Fitting a nanobody to an Arthrobacter EthD family reductase

This site on an EthD family reductase from Arthrobacter poses a mixed chemical problem. Its helices and strands present aromatic and aliphatic side chains right beside exposed backbone groups. A binder has to cover the greasy surface while replacing the hydrogen bonds that any buried polar atoms would have made with water.

Target sequence: MTYTLAFLTRPKPGITLEKFYQHYTEVHRPLAEKLPGLLSYRQTRILKEGYRGDDAIDYAAYSEYTFENEGDAATAFESPEGIALNEDTGRFMDWPSVLTIPLAELGTYRS

Starting nanobody (VHH): EVQLVESGGGVVQPGGSLRLSCVASRIIDYIEQLAWYRQTPGNQRDWLATIALFNITRYADSVKGRFTVSRDNAKNTVYLQMNSLRPEDTALYYCRDMTNNYWGQGTLVTVSS

Modelled complex:
């Protein structure tokens, strides 16, 4: 069974959404693609940018990293490539608010 | 639901070290991300460090190089090792389960000669 690690992220204070997404796609994405054992990487922008009321989720992006198993994910994120990827998050992401979310698939539909 | 209990606070001289512990009441395989904060009277809680799965760690600039966050999954515990302590590190220290948004009650650290 594959293992997916997901992240919810938002811009570092002082960084515009435009610059955040530009860095995310142009700098961060190539670093993510270097992770050993990575099977797939999904990088998405959250369409409800900004505020959606008092209880709205204030995140800008959601990403998924899929590996063959949990051990491969651990190896990837602990590798030099994983350390470099995490260091890049500090250049444009708000570190205090980054959420790391392990995922297990309940099901999928493909037409 | 998670209950978090901090411990290890106390009085220490400048330059000293303390190791704080945060014990979670739930099975440890569900502590995906935990952060340490501190608070002085009249101020907001300041983020210090985060540890997530696979030893992904992040540190505030003010503590980088002096503080180390680590975890022991067998003991359902996250640690904050604090070295080279300074008087300005005097605060109430909290752990926070970032996944479920639960806070501990805090442990007091006093750095004074």
């Amino acid at each position: 069974m594959t293992y997916t690690l997901a992240f919810l992220t938002r811009p570092k204070p002082g960084i515009t959404l435009e610059k955040f997404y530009q860095h995310y796609t142009e700098v961060h994405r190539p670093l993510a693609e270097k992770l050993p054992g990575l099977l797939s990487y999904r990088q998405t922008r959250i369409l409800k940018e900004g505020y959606r009321g008092d209880d709205a989720i204030d995140y800008a992006a959601y990403s998924e990293y899929t590996f063959e198993n949990e051990g491969d994910a651990a190896t990837a994120f602990e590798s030099p490539e994983g350390i470099a990827l995490n260091e890049d998050t500090g250049r444009f992401m708000d570190w205090p608010s980054v959420l790391t979310i392990p995922l297990a698939e309940l099901g999928t539909y493909r037409s | 639901e998670v209950q978090l209990v901090e411990s290890g606070g106390g009085v220490v001289q400048p330059g000293g070290s303390l190791r704080l512990s945060c014990v979670a009441s739930r099975i440890i395989d569900y502590i995906e991300q935990l952060a340490w904060y501190r608070q002085t009277p009249g101020n907001q809680r300041d983020w210090l460090a985060t540890i997530a799965l696979f030893n992904i760690t992040r540190y505030a600039d003010s503590v980088k190089g002096r503080f180390t966050v680590s975890r022991d999954n067998a003991k359902n515990t996250v640690y904050l090792q604090m070295n080279s302590l300074r008087p300005e590190d005097t605060a109430l220290y909290y752990c926070r389960d970032m996944t479920n948004n639960y806070w501990g009650q805090g442990t007091l650290v006093t750095v004074s000669s």

All structures and binding outcomes here were computed, not measured. Numbering runs sequentially along each chain and follows no antibody scheme. Each step mutated the working design, meaning the best nanobody so far, and was compared with it.

The first step was Gln33Glu in CDR1. The glutamine rested against target Leu99 and hydrogen bonded to the backbones of target Val98 and Thr100, as well as the Thr100 side chain. The mutant was predicted to bind far worse. Glu33 only grazed this segment, probably because a carboxylate cannot donate hydrogen bonds as an amide does and is costly to bury.

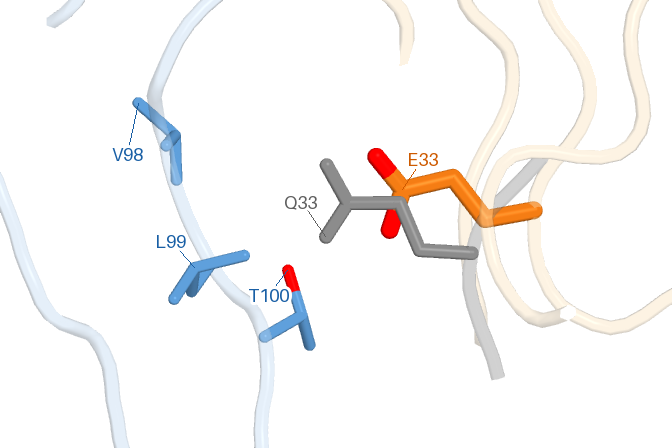
Gln33Glu beside target Val98, Leu99 and Thr100, with the old side chain gray, the new one orange and target residues blue. Throughout, dashed lines are the polar contacts of just the one model drawn; a bond that most other predictions lack is treated as absent in the text.

Next came Ala52Asn, Arg58Ile and Tyr59Gln in CDR2. Ala52 sat against target Thr100, Arg58 hydrogen bonded to target Asn86 and lay on Trp95 and Val98, and Tyr59 brushed Trp95. This variant ranked far worse. It could not be placed reliably on the target, so contacts offered no explanation.

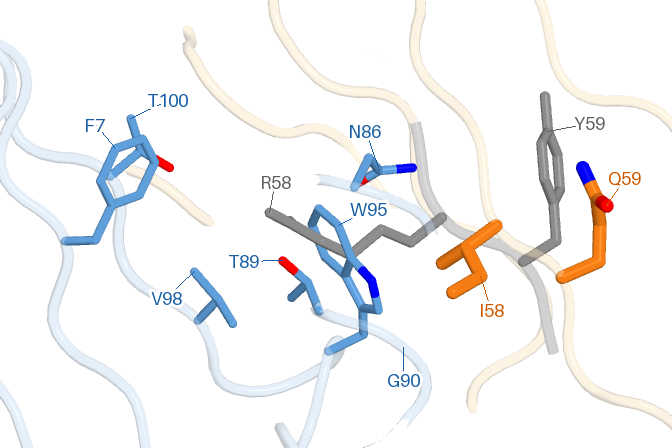
Arg58Ile and Tyr59Gln near target Asn86, Trp95 and Val98.

Phe54Val was then paired with Arg58Gly. Phe54, in CDR2, covered target Tyr3, Leu5, Glu70, Ala73, Ala74 and Phe77, while Arg58 reached target Asn86, Trp95 and Val98. The pair was a better predicted binder and became the working design. Val54 kept target Ala73, Ala74 and Phe77, Gly58 hardly met Trp95, and the bonds to Asn86 disappeared. However, binder Thr50 gained target Trp95, and binder Leu53 gained target Leu5 and Thr100. Removing bulk may have let the loop settle closer.

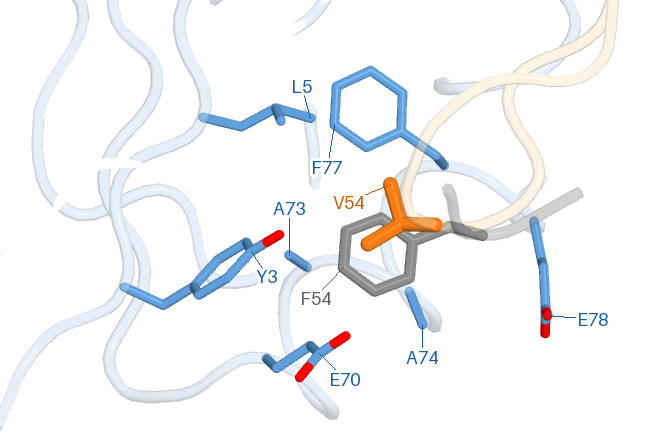
Phe54Val among target Tyr3, Ala73, Ala74 and Phe77.

Gln33Lys replaced the amide bonded to target Val98 and Thr100. It was expected to be a much weaker binder. Lysine bonded to the backbones of target Pro96 and Val98 but lost Thr100, and two nearby CDR2 contacts went too. A longer side chain that only donates hydrogen bonds apparently could not reproduce glutamine's arrangement.

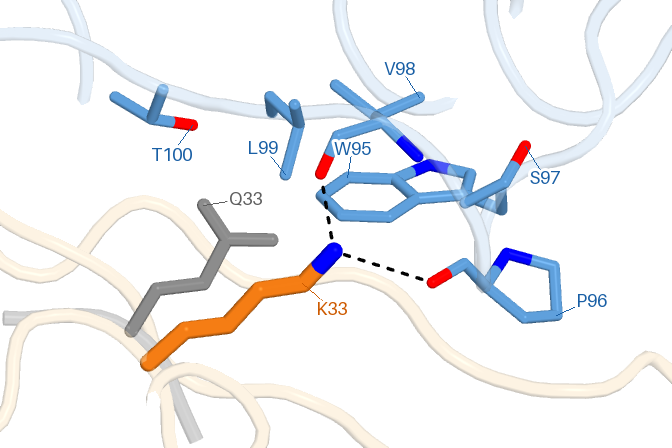
Gln33Lys beside target Pro96, Val98 and Thr100.

The following step combined Thr50Gln, Leu53His and Thr57His in CDR2. Thr50 touched target Trp95, Leu53 lay against target Leu5 and Thr100 through Pro102, and Thr57 skimmed target Asn86 and Trp95. The combination ranked worse. Gln50 added a bond to the target's Trp95 backbone and His57 stayed peripheral, while His53 traded leucine's contacts for target Glu70. The new hydrogen bonds may not have repaid the lost nonpolar packing.

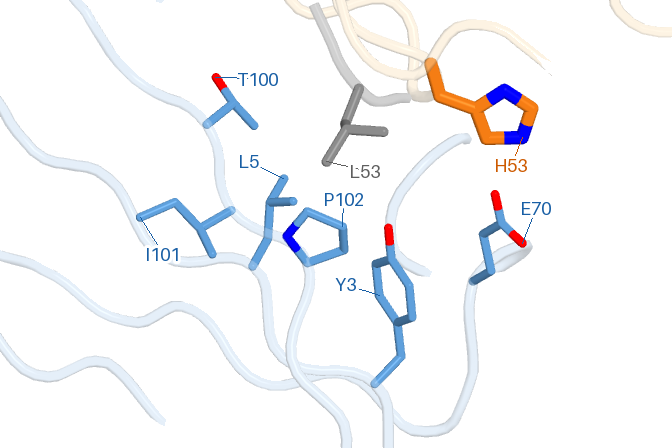
Leu53His with target Leu5, Glu70, Thr100 and Pro102.

Ile28Asp in CDR1, Thr57Lys in CDR2 and Asn100Tyr in CDR3 came together. Of the old residues, only Thr57 even brushed the target. Predicted binding was essentially unchanged, and the mutations were not kept. The replacements were just as detached, which probably explained the indifference.

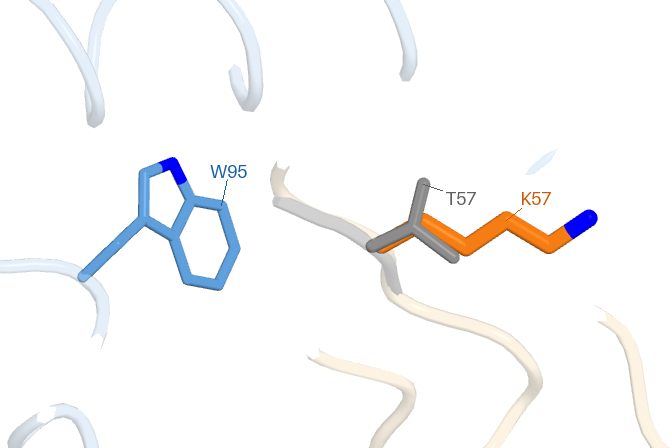
Thr57Lys near target Trp95.

Thr99Tyr altered a CDR3 residue with no lasting target contact. It was computed to be favorable and was carried forward. The tyrosine lay against target Leu99 and hydrogen bonded to the Thr100 backbone, while the backbone of binder Leu53 also gained a bond to target Thr100. A ring tipped with a hydroxyl plausibly suited a strand offering both a greasy side chain and polar backbone atoms.

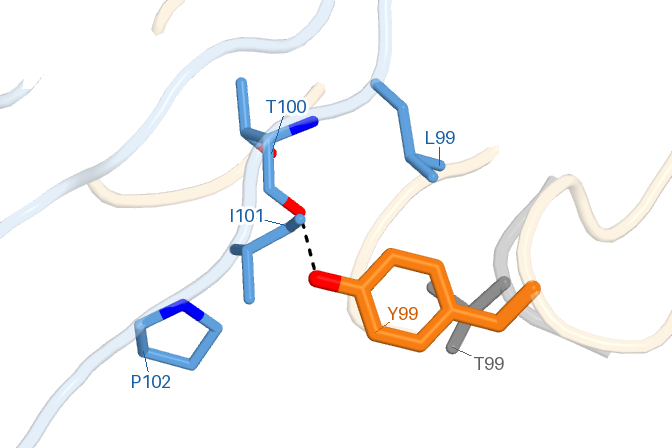
Thr99Tyr beside target Leu99 and Thr100.

Leu53Phe, Gly58Tyr and Tyr99Met followed. Leu53 spanned target Leu5 and Thr100 through Pro102, Gly58 grazed target Trp95, and Tyr99 held target Leu99 and Thr100. The result was a much poorer predicted binder. Although Tyr58 reached target Trp95 and Val98, Phe53 lost Leu5, Ile101 and the bond to Thr100, and Met99 scarcely met the target. A loosened hold on the strand was the likely cost.

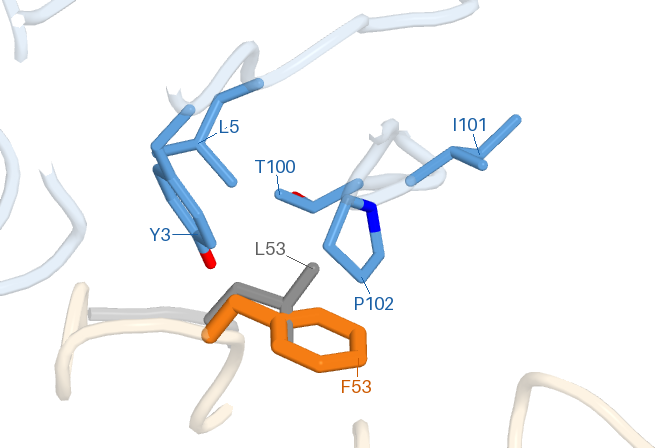
Leu53Phe with target Leu5, Thr100 and Pro102.

Another step made Gln33Lys, Ala52Gln and Ile56Leu. Gln33 bonded to target Val98 and Thr100, Ala52 touched Thr100, and Ile56 in CDR2 nestled among target Phe7, Phe77 and Trp95. The variant ranked far worse. Lys33 bonded to the backbones of target Trp95, Pro96 and Val98, Gln52 bonded to Thr100, and Leu56 lost Trp95. Since Gln33Lys alone had been strongly unfavorable, it may have accounted for much of this.

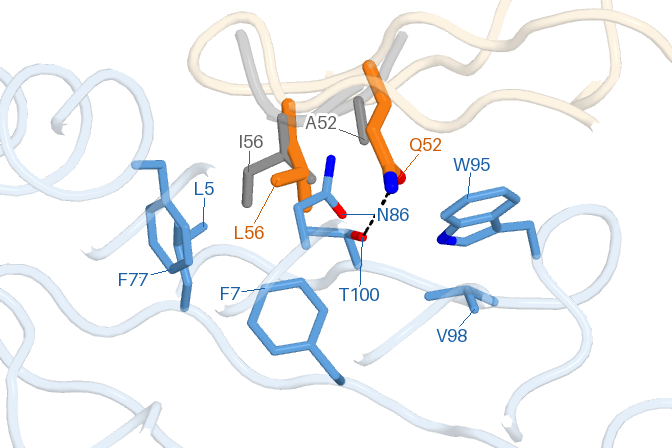
Ile56Leu and Ala52Gln with target Phe7, Phe77, Trp95 and Thr100.

Gln33Phe and Leu53Asp replaced the amide bonded to target Val98 and Thr100 and the leucine spanning target Leu5 and Thr100 through Pro102. The pair was predicted to bind worse. Phe33 kept only target Leu99. Asp53 bonded to target Thr100 but sat against Leu5 and Pro102. Losing the amide's bonds and putting charge on a nonpolar patch could both have contributed.

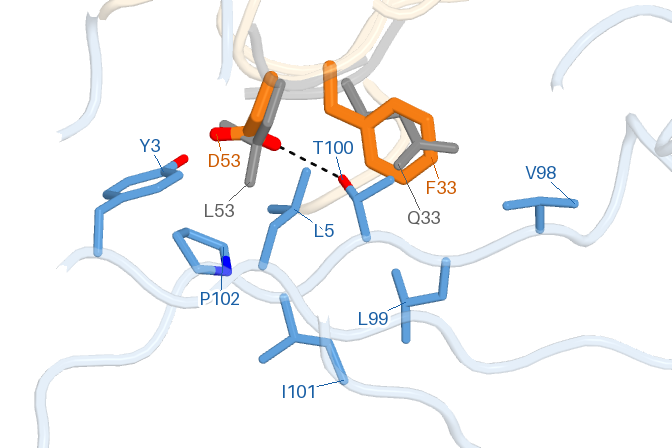
Leu53Asp and Gln33Phe with target Leu5, Leu99, Thr100 and Pro102.

Ile28Thr was tried with Val54Phe. Ile28 had no steady partner, and Val54 touched target Tyr3, Ala73, Ala74 and Phe77. The variant ranked about level and was not adopted. Thr28 remained uninvolved. Phe54 added target Leu5 and Glu70, but binder Leu53 lost its hold on target Leu5 and Thr100, suggesting that the two neighbors competed for room.

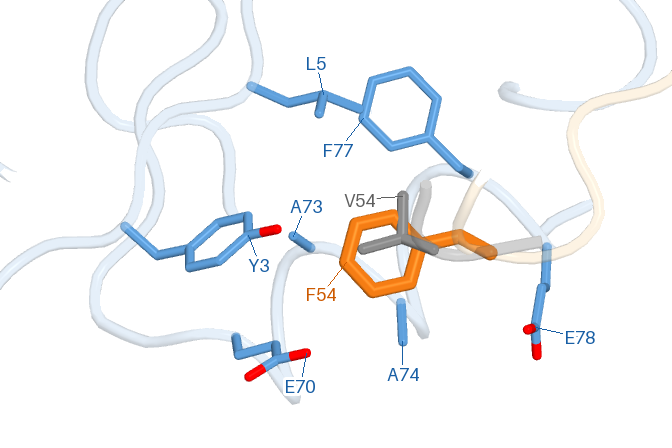
Val54Phe among target Tyr3, Leu5, Glu70 and Phe77.

Val54Phe then appeared with Gln33Glu and Asn100Arg. Val54 faced the patch around target Ala74, Gln33 bonded to target Val98 and Thr100, and binder Asn100 had no stable contact. This set was computed to be unfavorable. Phe54 spread out as before and Arg100 found no partner, while Glu33 kept target Leu99 and Thr100 but lost the Val98 bond. Given the earlier steps, glutamate was the likeliest cause.

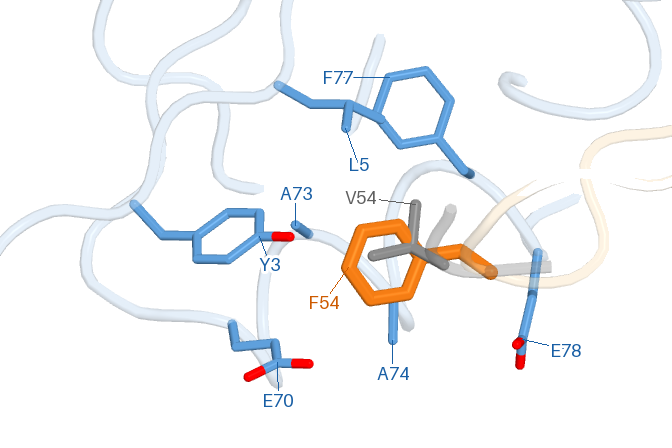
Val54Phe facing target Glu70, Ala73, Ala74 and Phe77.

Next were Leu53Tyr, Ile56Met and Thr57Trp. Leu53 bridged target Leu5 and the Thr100 strand, Ile56 met target Phe7, Phe77 and Trp95, and Thr57 lay at the rim. The design was expected to be a weaker binder. Met56 kept those aromatic partners and Trp57 gained target Ile83 and Asn86. Tyr53 bonded to target Tyr3 and Glu70 but left Thr100 and Ile101, a shift that perhaps outweighed the gains.

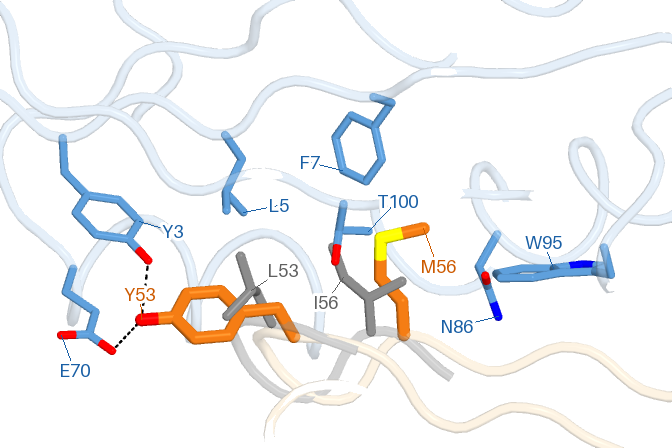
Leu53Tyr and Ile56Met with target Tyr3, Phe7, Glu70 and Trp95.

Val54Phe was also paired with Thr57Lys, changing the valine on the target's Ala74 patch and the threonine skimming target Asn86 and Trp95. Predicted binding stayed about the same, so the working design stood. Lys57 remained marginal, and Phe54 again gained target Leu5 as binder Leu53 lost it, apparently an even trade.

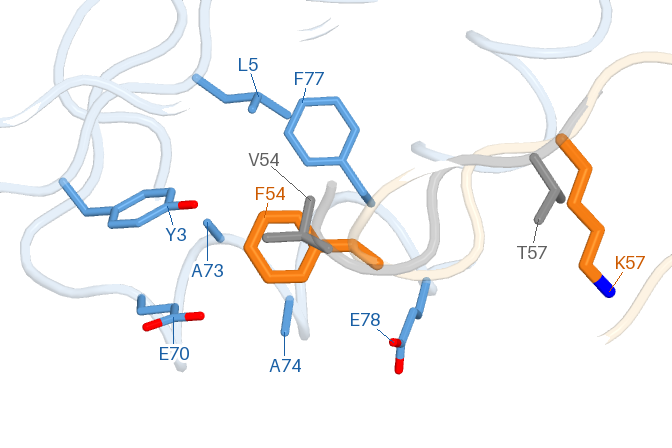
Val54Phe and Thr57Lys with target Tyr3, Leu5, Ala74 and Phe77.

Asp29Phe and Tyr30Arg in CDR1 came with Leu53Ser. The first two positions had no persistent contacts, whereas Leu53 touched target Leu5 and Thr100 through Pro102. The variant was predicted to bind better, and all three mutations were kept. Ser53 retained target Leu5 and the backbone bond to Thr100, and added a side-chain bond to that threonine. Binder Glu32 now met target Pro102. Phe29 and Arg30 stayed off the interface, so a compact hydroxyl at 53 was a plausible explanation, though it was never tested alone.

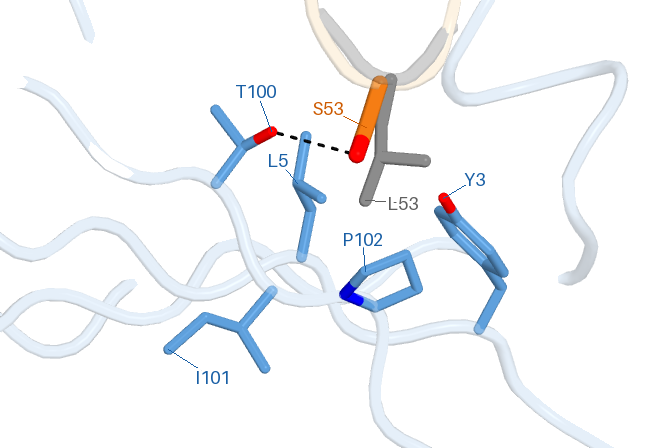
Leu53Ser with target Leu5, Thr100 and Pro102.

Ile56Val shortened the side chain lying among target Phe7, Phe77 and Trp95. It ranked about the same, and isoleucine stayed. Valine reached the same rings, so the extra carbon seemed dispensable.

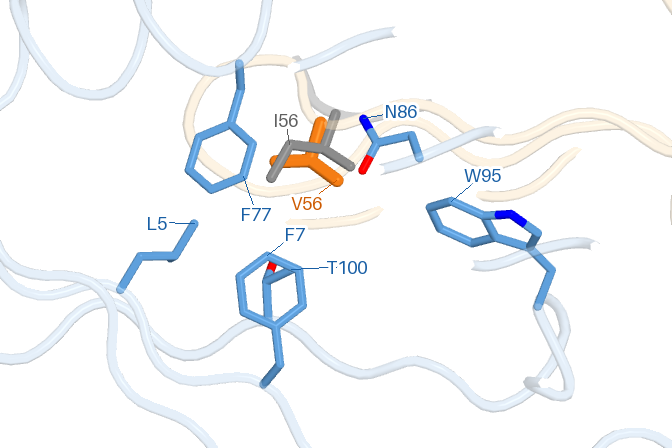
Ile56Val among target Phe7, Phe77 and Trp95.

Ala52Ser added a hydroxyl to the methyl group resting on target Thr100. The mutant was a poorer predicted binder. Ser52 made only glancing contact, and binder Glu32, Gln33 and Thr50 lost their packing against target Pro102, Leu99 and Trp95, respectively. The hydroxyl probably disturbed a close fit, and new contacts, including a salt bridge from binder Arg30 to target Glu70, did not compensate.

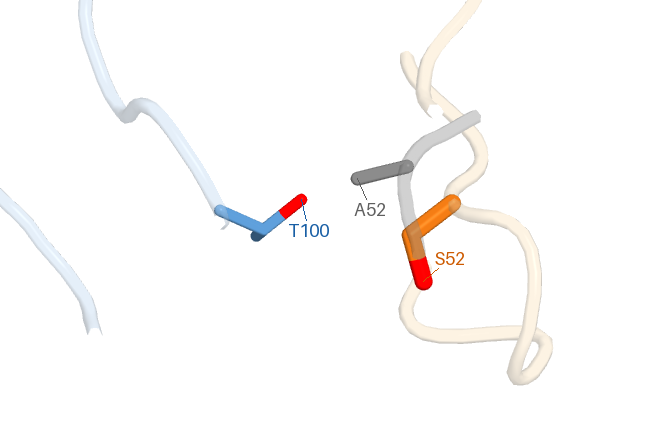
Ala52Ser beside target Thr100.

The best design overall carried Asp29Phe, Tyr30Arg, Leu53Ser, Phe54Val, Arg58Gly and Thr99Tyr. It was predicted to bind far better than the starting nanobody, and its interface was modelled with confidence.

Final sequence: EVQLVESGGGVVQPGGSLRLSCVASRIIFRIEQLAWYRQTPGNQRDWLATIASVNITGYADSVKGRFTVSRDNAKNTVYLQMNSLRPEDTALYYCRDMYNNYWGQGTLVTVSS

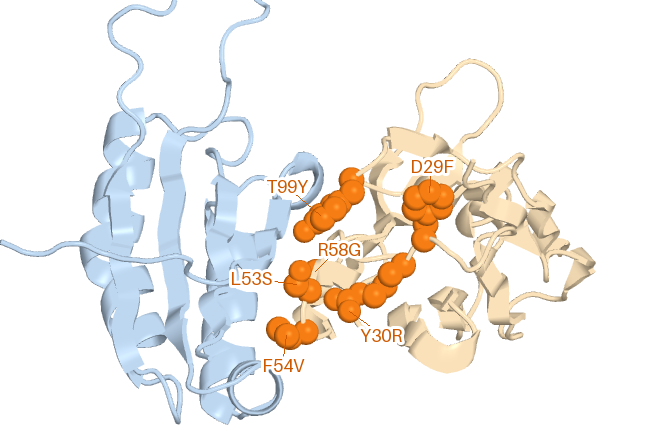
The whole final complex, with the target pale blue, the binder pale orange and side chains that differ from the start as orange spheres.

Above all, the predictions favored a close hold on the target segment from Val98 to Pro102. On the binder, that meant glutamine at 33 to donate and accept hydrogen bonds, alanine at 52 to fit against target Thr100, and tyrosine at 99 to combine packing with a bond to the target backbone. At binder position 53, the favored designs had serine or leucine. Those with aromatic rings or aspartate ranked worse, though always alongside other mutations.

Over the neighboring nonpolar surface, the predictions favored isoleucine or valine at binder position 56 for target Phe7, Phe77 and Trp95, with the binder's framework Trp47 and CDR2 Thr50 also covering Trp95. Valine and phenylalanine served about equally at binder position 54, and glycine at 58 belonged to a favorable pair. The changes to avoid were charge or loss of the amide at 33, and larger polar residues at 52. Added polar contacts with target Glu70 or Asn86 brought no net predicted gain when the fit along the Thr100 strand suffered.